Side-chain edits in a nanobody modelled against a DUF3820 family protein

The target was a DUF3820 family protein from Bacteroidota, possibly a single domain of it: MDFDPREQLLKLAHAKMPFGKYEGRFLVDLPEYYVIWLKNNRLPQGLLGRQILEVYELKLNGMESILRELRSRYRKP

The starting nanobody was: QVQLQESGGGLVQPGGSLRLSCAASGFIFLIYAMRWYRQAPGEEREFVAFIERATGTTNYADSVKGRFTISRDNGKNTLYLQMNSLKPEDTAVYFCVATTLLLEDSWGQGTQVTVSS

In silico complex, binder last:
Amino acid sequence: MDFDPREQLLKLAHAKMPFGKYEGRFLVDLPEYYVIWLKNNRLPQGLLGRQILEVYELKLNGMESILRELRSRYRKP
Amino acid sequence: QVQLQESGGGLVQPGGSLRLSCAASGFIFLIYAMRWYRQAPGEEREFVAFIERATGTTNYADSVKGRFTISRDNGKNTLYLQMNSLKPEDTAVYFCVATTLLLEDSWGQGTQVTVSS
Repeated sequence: MDFDPREQLLKLAHAKMPFGKYEGRFLVDLPEYYVIWLKNNRLPQGLLGRQILEVYELKLNGMESILRELRSRYRKP
Repeated sequence: QVQLQESGGGLVQPGGSLRLSCAASGFIFLIYAMRWYRQAPGEEREFVAFIERATGTTNYADSVKGRFTISRDNGKNTLYLQMNSLKPEDTAVYFCVATTLLLEDSWGQGTQVTVSS
């Protein structure tokens, strides 16, 4: 299931924060300080935690706009 | 936009080891995940191993679990496949594949691994 990189990437593009201060916001749109705080202090287990780490890497590399373009171009899987 | 070059294949006896390398060049910042596939003569390509760039999350085909290890060098644009306890059934051309953030796959040309008693 999670070994299809295309499906994983599209799931990430549409993923939303399920709780907390920014509940309902797309993960790519979380403020950088909040992503860093989650990564260092309260990283969720499972898929959400991996997705937060992916967003962190995208923000480090300045690649958020690519993920937003995927979200606008493709339906949620 | 991403070019891949495999190396490290060769002839080895059963029970032996080989380490494959895959050098990535071009727009490597776009790489989301990398995989190894293999293809034996007359057969379809078969998944071997997966690594996701950001998290380092890995997975393996059941046939190679415990014998093969996928890894990467973060400071270099190189993917590795350590193959231990090789069997004749592992004989194949091994391909490196990169999937980019643009949902595009780039394939290397392959490197031949032959396990012969």

The site was mostly helical. Target residues L9, L10, L58, M63, I66 and L70 offered hydrophobic surface, with P5 and R6 near the N-terminus and the charged R50, E54 and E57 along another stretch. Numbering runs sequentially along each chain and follows no antibody scheme. All structures and outcomes here were computed, so every statement about binding is a prediction and none is a measurement. A script chose each candidate's edits and applied them to the best design so far.

The first candidate, L30F+T99V, scored far below the starting design. Binder L30 in CDR1 had only grazed target I66, while T99 in CDR3 had rested on target P5. Both edits added hydrophobicity, yet the candidate could not be placed reliably on the target, which left the cause unclear.

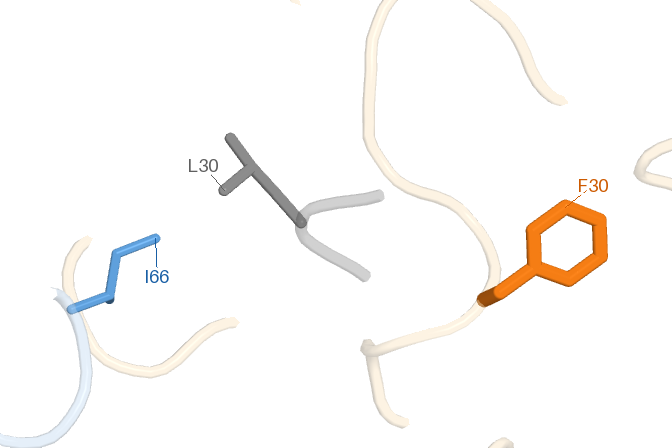
L30F beside target I66, overlaid on the earlier pose, with the old side chain gray, the new one orange and target residues blue. Dashes in these pictures mark polar contacts in a single prediction; the description keeps to bonds found in a majority of the models.

T55D+L103P also had a strongly negative predicted effect, and no dependable pose emerged. In CDR2, T55 had lain against target R50 and L53. In CDR3, L103 had packed against target R6, L9, L10, L70 and Y74 and made a backbone hydrogen bond to R6. Proline restricts the backbone and lacks an amide hydrogen, while aspartate brings charge near a leucine, so either could have interfered.

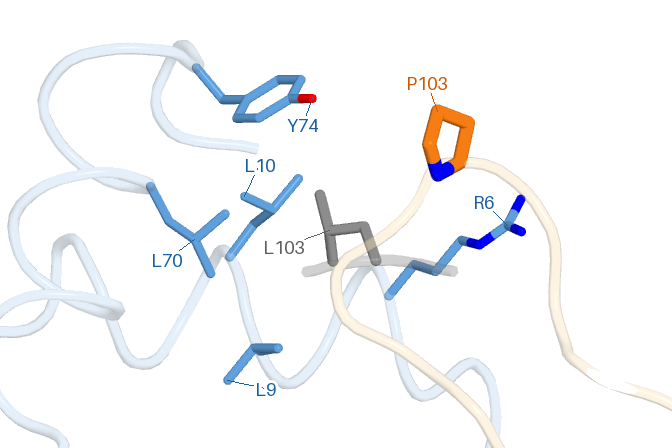
L103P overlaid on the earlier pose among target R6, L9, L10, L70 and Y74.

Y32F+R53T scored above the start and became the best design so far. In CDR1, F32 kept the tyrosine's packing against target P5, Q8, L9 and E54 but lost its hydrogen bond to E54. In CDR2, T53 gave up the arginine's salt bridge with target E57 and made no lasting contact. Both polar links thus seemed dispensable, although their loss does not explain the gain.

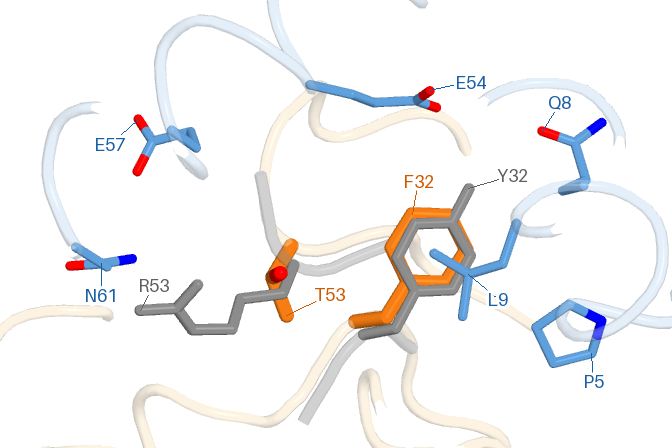
Y32F and R53T with target P5, Q8, L9, E54, E57 and N61.

The predicted effect of F29S+T55S was positive, and both edits were carried forward. CDR1 position 29 moved from target M63 to N61, and binder L30 took up the contact with M63. S55 retained the packing against target R50 and L53 and added a backbone hydrogen bond to E54, against which binder E52 no longer packed. The smaller side chains may have let both loops settle more comfortably.

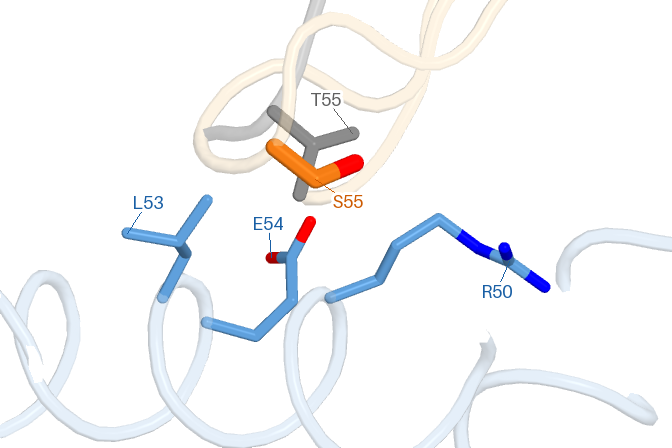
T55S with target R50, L53 and E54.

F50S+S55T scored below the best design so far. The ring of binder F50 in CDR2 had covered target F3 and P5, whereas serine scarcely reached F3. T55 packed against target R50, L53 and E54 without the backbone hydrogen bond. Binder S29 also left target N61, and binder K76 lost a salt bridge with target E57. Reduced hydrophobic cover and a shifted fit were both plausible costs.

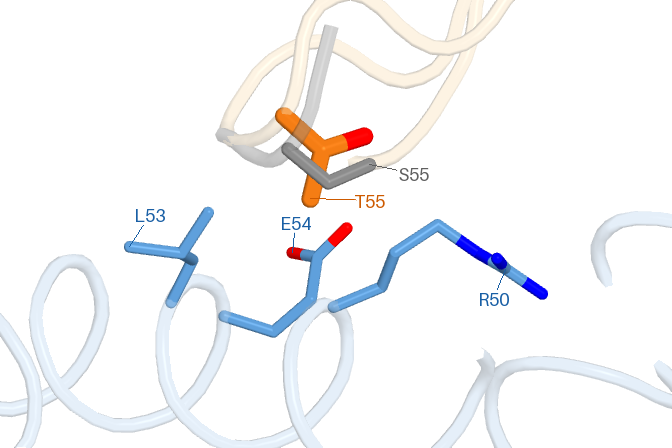
S55T with target R50, L53 and E54.

With T99S+T100I, the predicted effect was strongly negative. These CDR3 threonines had contacted target P5 and, faintly, L9. The edits removed a methyl group from the first and made the second larger and nonpolar, but without a credible pose neither could be singled out.

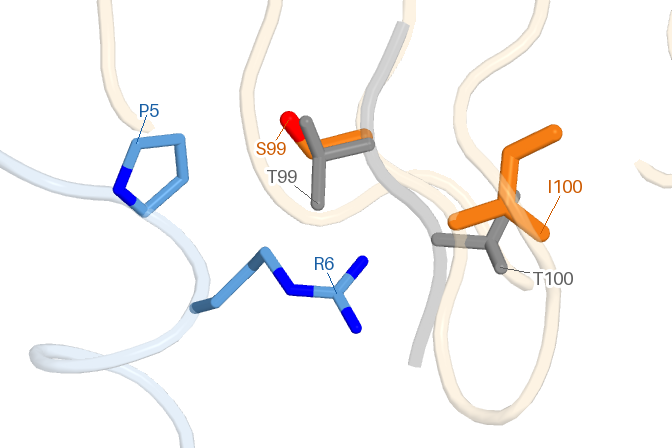
T99S and T100I overlaid on the earlier pose near target P5 and R6.

S29Q+T100Y fell far below the best design so far and likewise lacked a reliable pose. Binder S29 had sat against target N61, and T100 at the margin of target L9. Both replacements were larger, so crowding was possible, as was a change in loop shape.

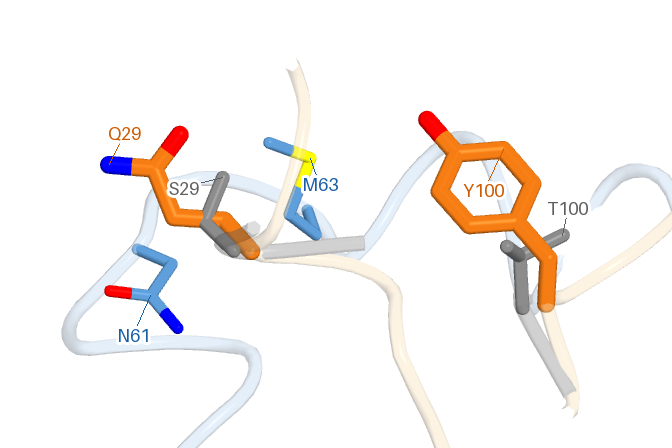
S29Q and T100Y overlaid on the earlier pose near target N61 and M63.

For S55A+L103I, the score dropped far below the best design so far, with no trustworthy placement. Alanine removed the hydroxyl beside target R50, L53 and E54. Isoleucine kept the hydrophobicity of L103 but branches nearer the backbone, which may have fitted poorly among target R6, L9, L70 and Y74.

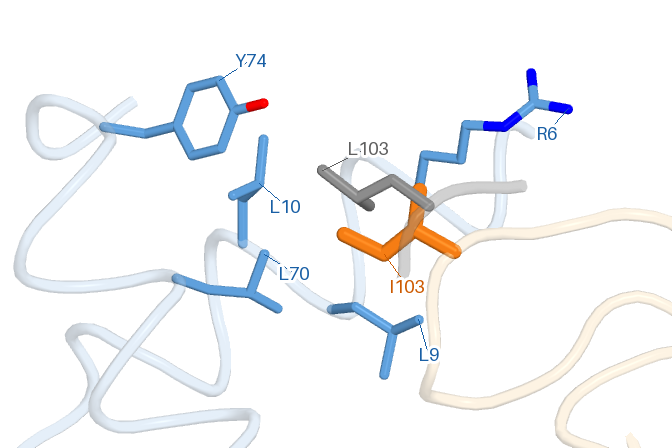
L103I with target R6, L9, L10, L70 and Y74.

The CDR3 pair L103R+E104L had a large negative predicted effect. Binder E104 had made no persistent contact, whereas L103 had occupied a largely hydrophobic patch bordered by target R6. Arginine would bring like charge to that border, a reasonable suspect, though no pose was firm enough to confirm it.

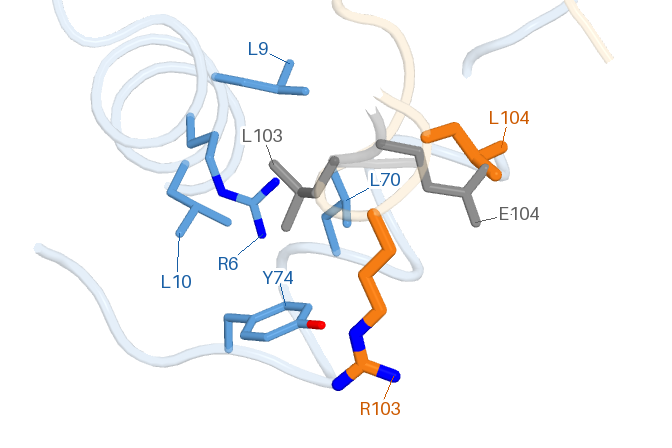
L103R and E104L overlaid on the earlier pose near target R6, L9, L10, L70 and Y74.

T100P+L101I scored far lower than the best design so far, and its position on the target was uncertain. Binder T100 had hardly met the target, but L101 had packed against target L9, L58 and M63. Proline next to a β-branched residue could have constrained CDR3 and disturbed that packing.

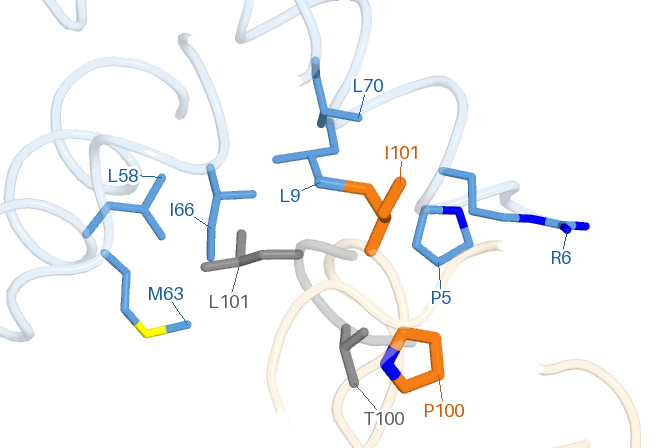
T100P and L101I with target P5, R6, L9, L58, M63, I66 and L70.

S29F+F32Y, which restored two starting residues, had a strongly negative predicted effect. F29 returned from target N61 to M63, and binder L30 lost its contact there. Y32 packed against target P5, L9 and E54, but lost Q8 and did not recover its hydrogen bond. This suggested that M63 was better served by L30, although the paired edits left that unproven.

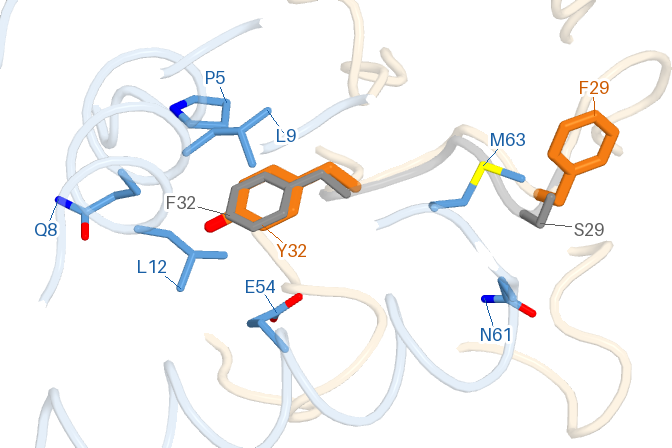
S29F and F32Y with target P5, Q8, L9, L12, E54, N61 and M63.

F32M+R35I came out far below the best design so far and gave no convincing pose. Binder F32 had spanned target P5, Q8, L9 and E54, with R35 of CDR1 also against P5. A flexible methionine and a shorter isoleucine may have covered this surface less well.

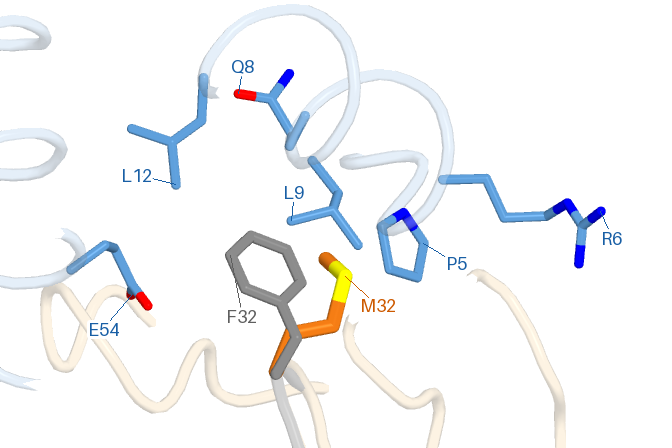
F32M overlaid on the earlier pose among target P5, R6, Q8, L9, L12 and E54.

The predicted effect of S55T+E104L was large and negative. T55 held only target L53, losing R50 and the hydrogen bond to E54, while L104, like the glutamate, made no stable contact. Binder E52 gained packing on target E54 and binder L101 on target I66, but the S29 contact and K76 salt bridge disappeared. Those two losses had also accompanied the earlier S55T, hinting that the extra methyl group shifted the fit.

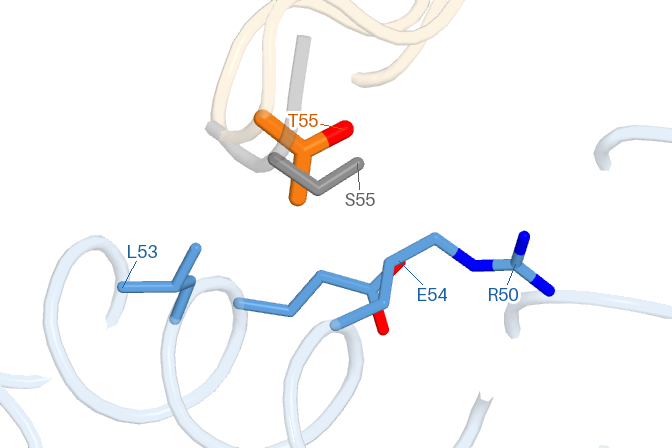
S55T with target R50, L53 and E54.

E52G+T99F scored above the best design so far and replaced it. Glycine made no steady contact, but it removed a CDR2 carboxylate that had sat close to the like charge of target E54. F99 extended the threonine's contact with target P5 to R6 and L9. Binder F32 and A33 lost P5, and S55 lost its hydrogen bond. Relief of repulsion and broader packing could each have outweighed these losses.

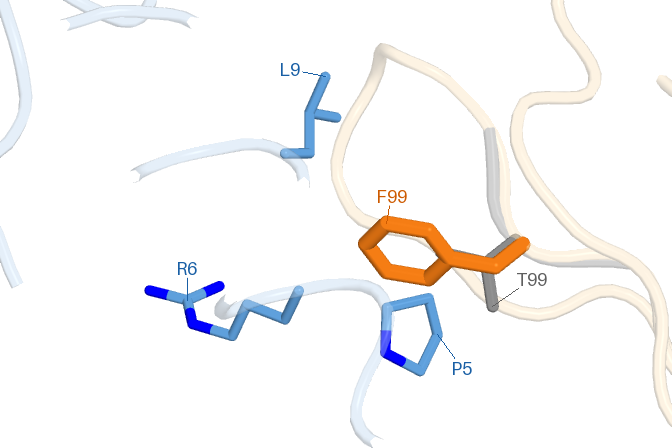
T99F with target P5, R6 and L9.

L30Y+F32Y scored about level with the best design so far and was not retained. Y30 reached target I66 as well as M63, and Y32 regained target P5 and the hydrogen bond to E54. The added contacts brought no net benefit. Since tyrosine at 32 was tolerated here, F29 seemed the likelier liability in S29F+F32Y, though the backgrounds differed.

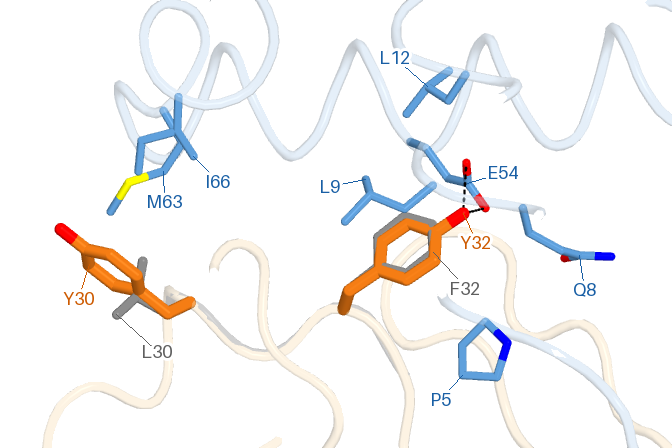
L30Y and F32Y with target P5, Q8, L9, L12, E54, M63 and I66.

F99W+L103Y had a strongly negative predicted effect and no reliable pose. Binder F99 had fitted against target P5, R6 and L9, and L103 against R6, L10, L70 and Y74. Enlarging both may have overfilled the space on either side of R6.

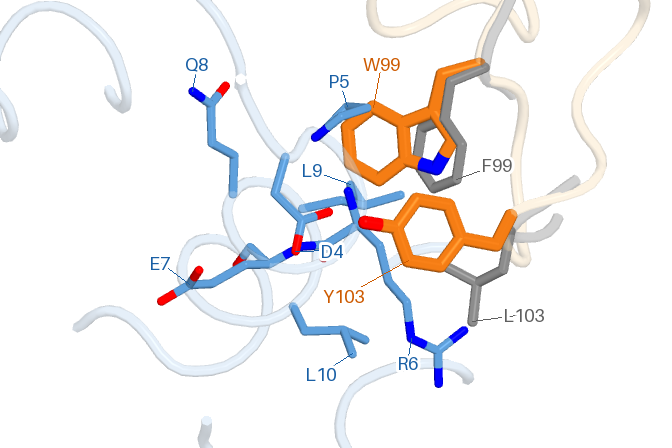
F99W and L103Y overlaid on the earlier pose beside target residues D4 to L10.

A54R+L103E scored far below the best design so far. Binder A54 in CDR2 had packed against target E54 and E57. Although both new charges were opposite to nearby target residues, no credible complex resulted. Arginine may have been too bulky, or glutamate too polar for target L10 and L70.

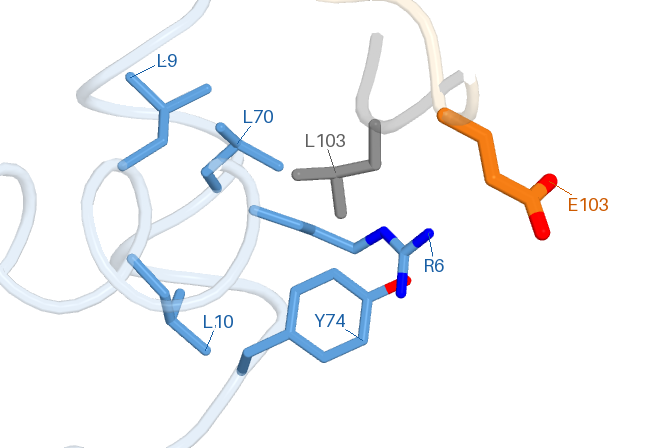
L103E with target R6, L9, L10, L70 and Y74.

The best design overall carried F29S+Y32F+E52G+R53T+T55S+T99F. It scored far above the start and had a confidently predicted interface: QVQLQESGGGLVQPGGSLRLSCAASGFISLIFAMRWYRQAPGEEREFVAFIGTASGTTNYADSVKGRFTISRDNGKNTLYLQMNSLKPEDTAVYFCVAFTLLLEDSWGQGTQVTVSS

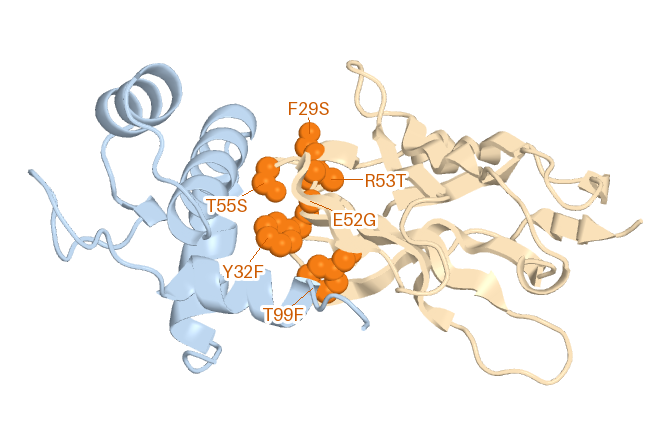
The final complex, with the target pale blue, the binder pale orange and side chains that differ from the start as orange spheres.

The predictions favored a mainly hydrophobic interface led by CDR3, with binder F99 over target P5, R6 and L9, L101 against L9, L58, M63 and I66, and L103 against R6, L10, L70 and Y74. Binder position 32 suited an aromatic ring, and L30 or Y30 could cover target M63. At the target's N-terminus, binder R35 met P5, F50 met F3 and P5, and framework F47 packed against M1, D2 and F3, while framework Y37 hydrogen-bonded to D2. Small side chains were favored at binder positions 29, 52, 54 and 55, facing target N61, E54, E57 and R50.

The predictions argued against acidic side chains near target E54, bulk at binder 29, and replacing binder T100, L101 or L103, even where isoleucine stood in for leucine. Because every edit was tested with a partner, these preferences remain inferences about individual positions.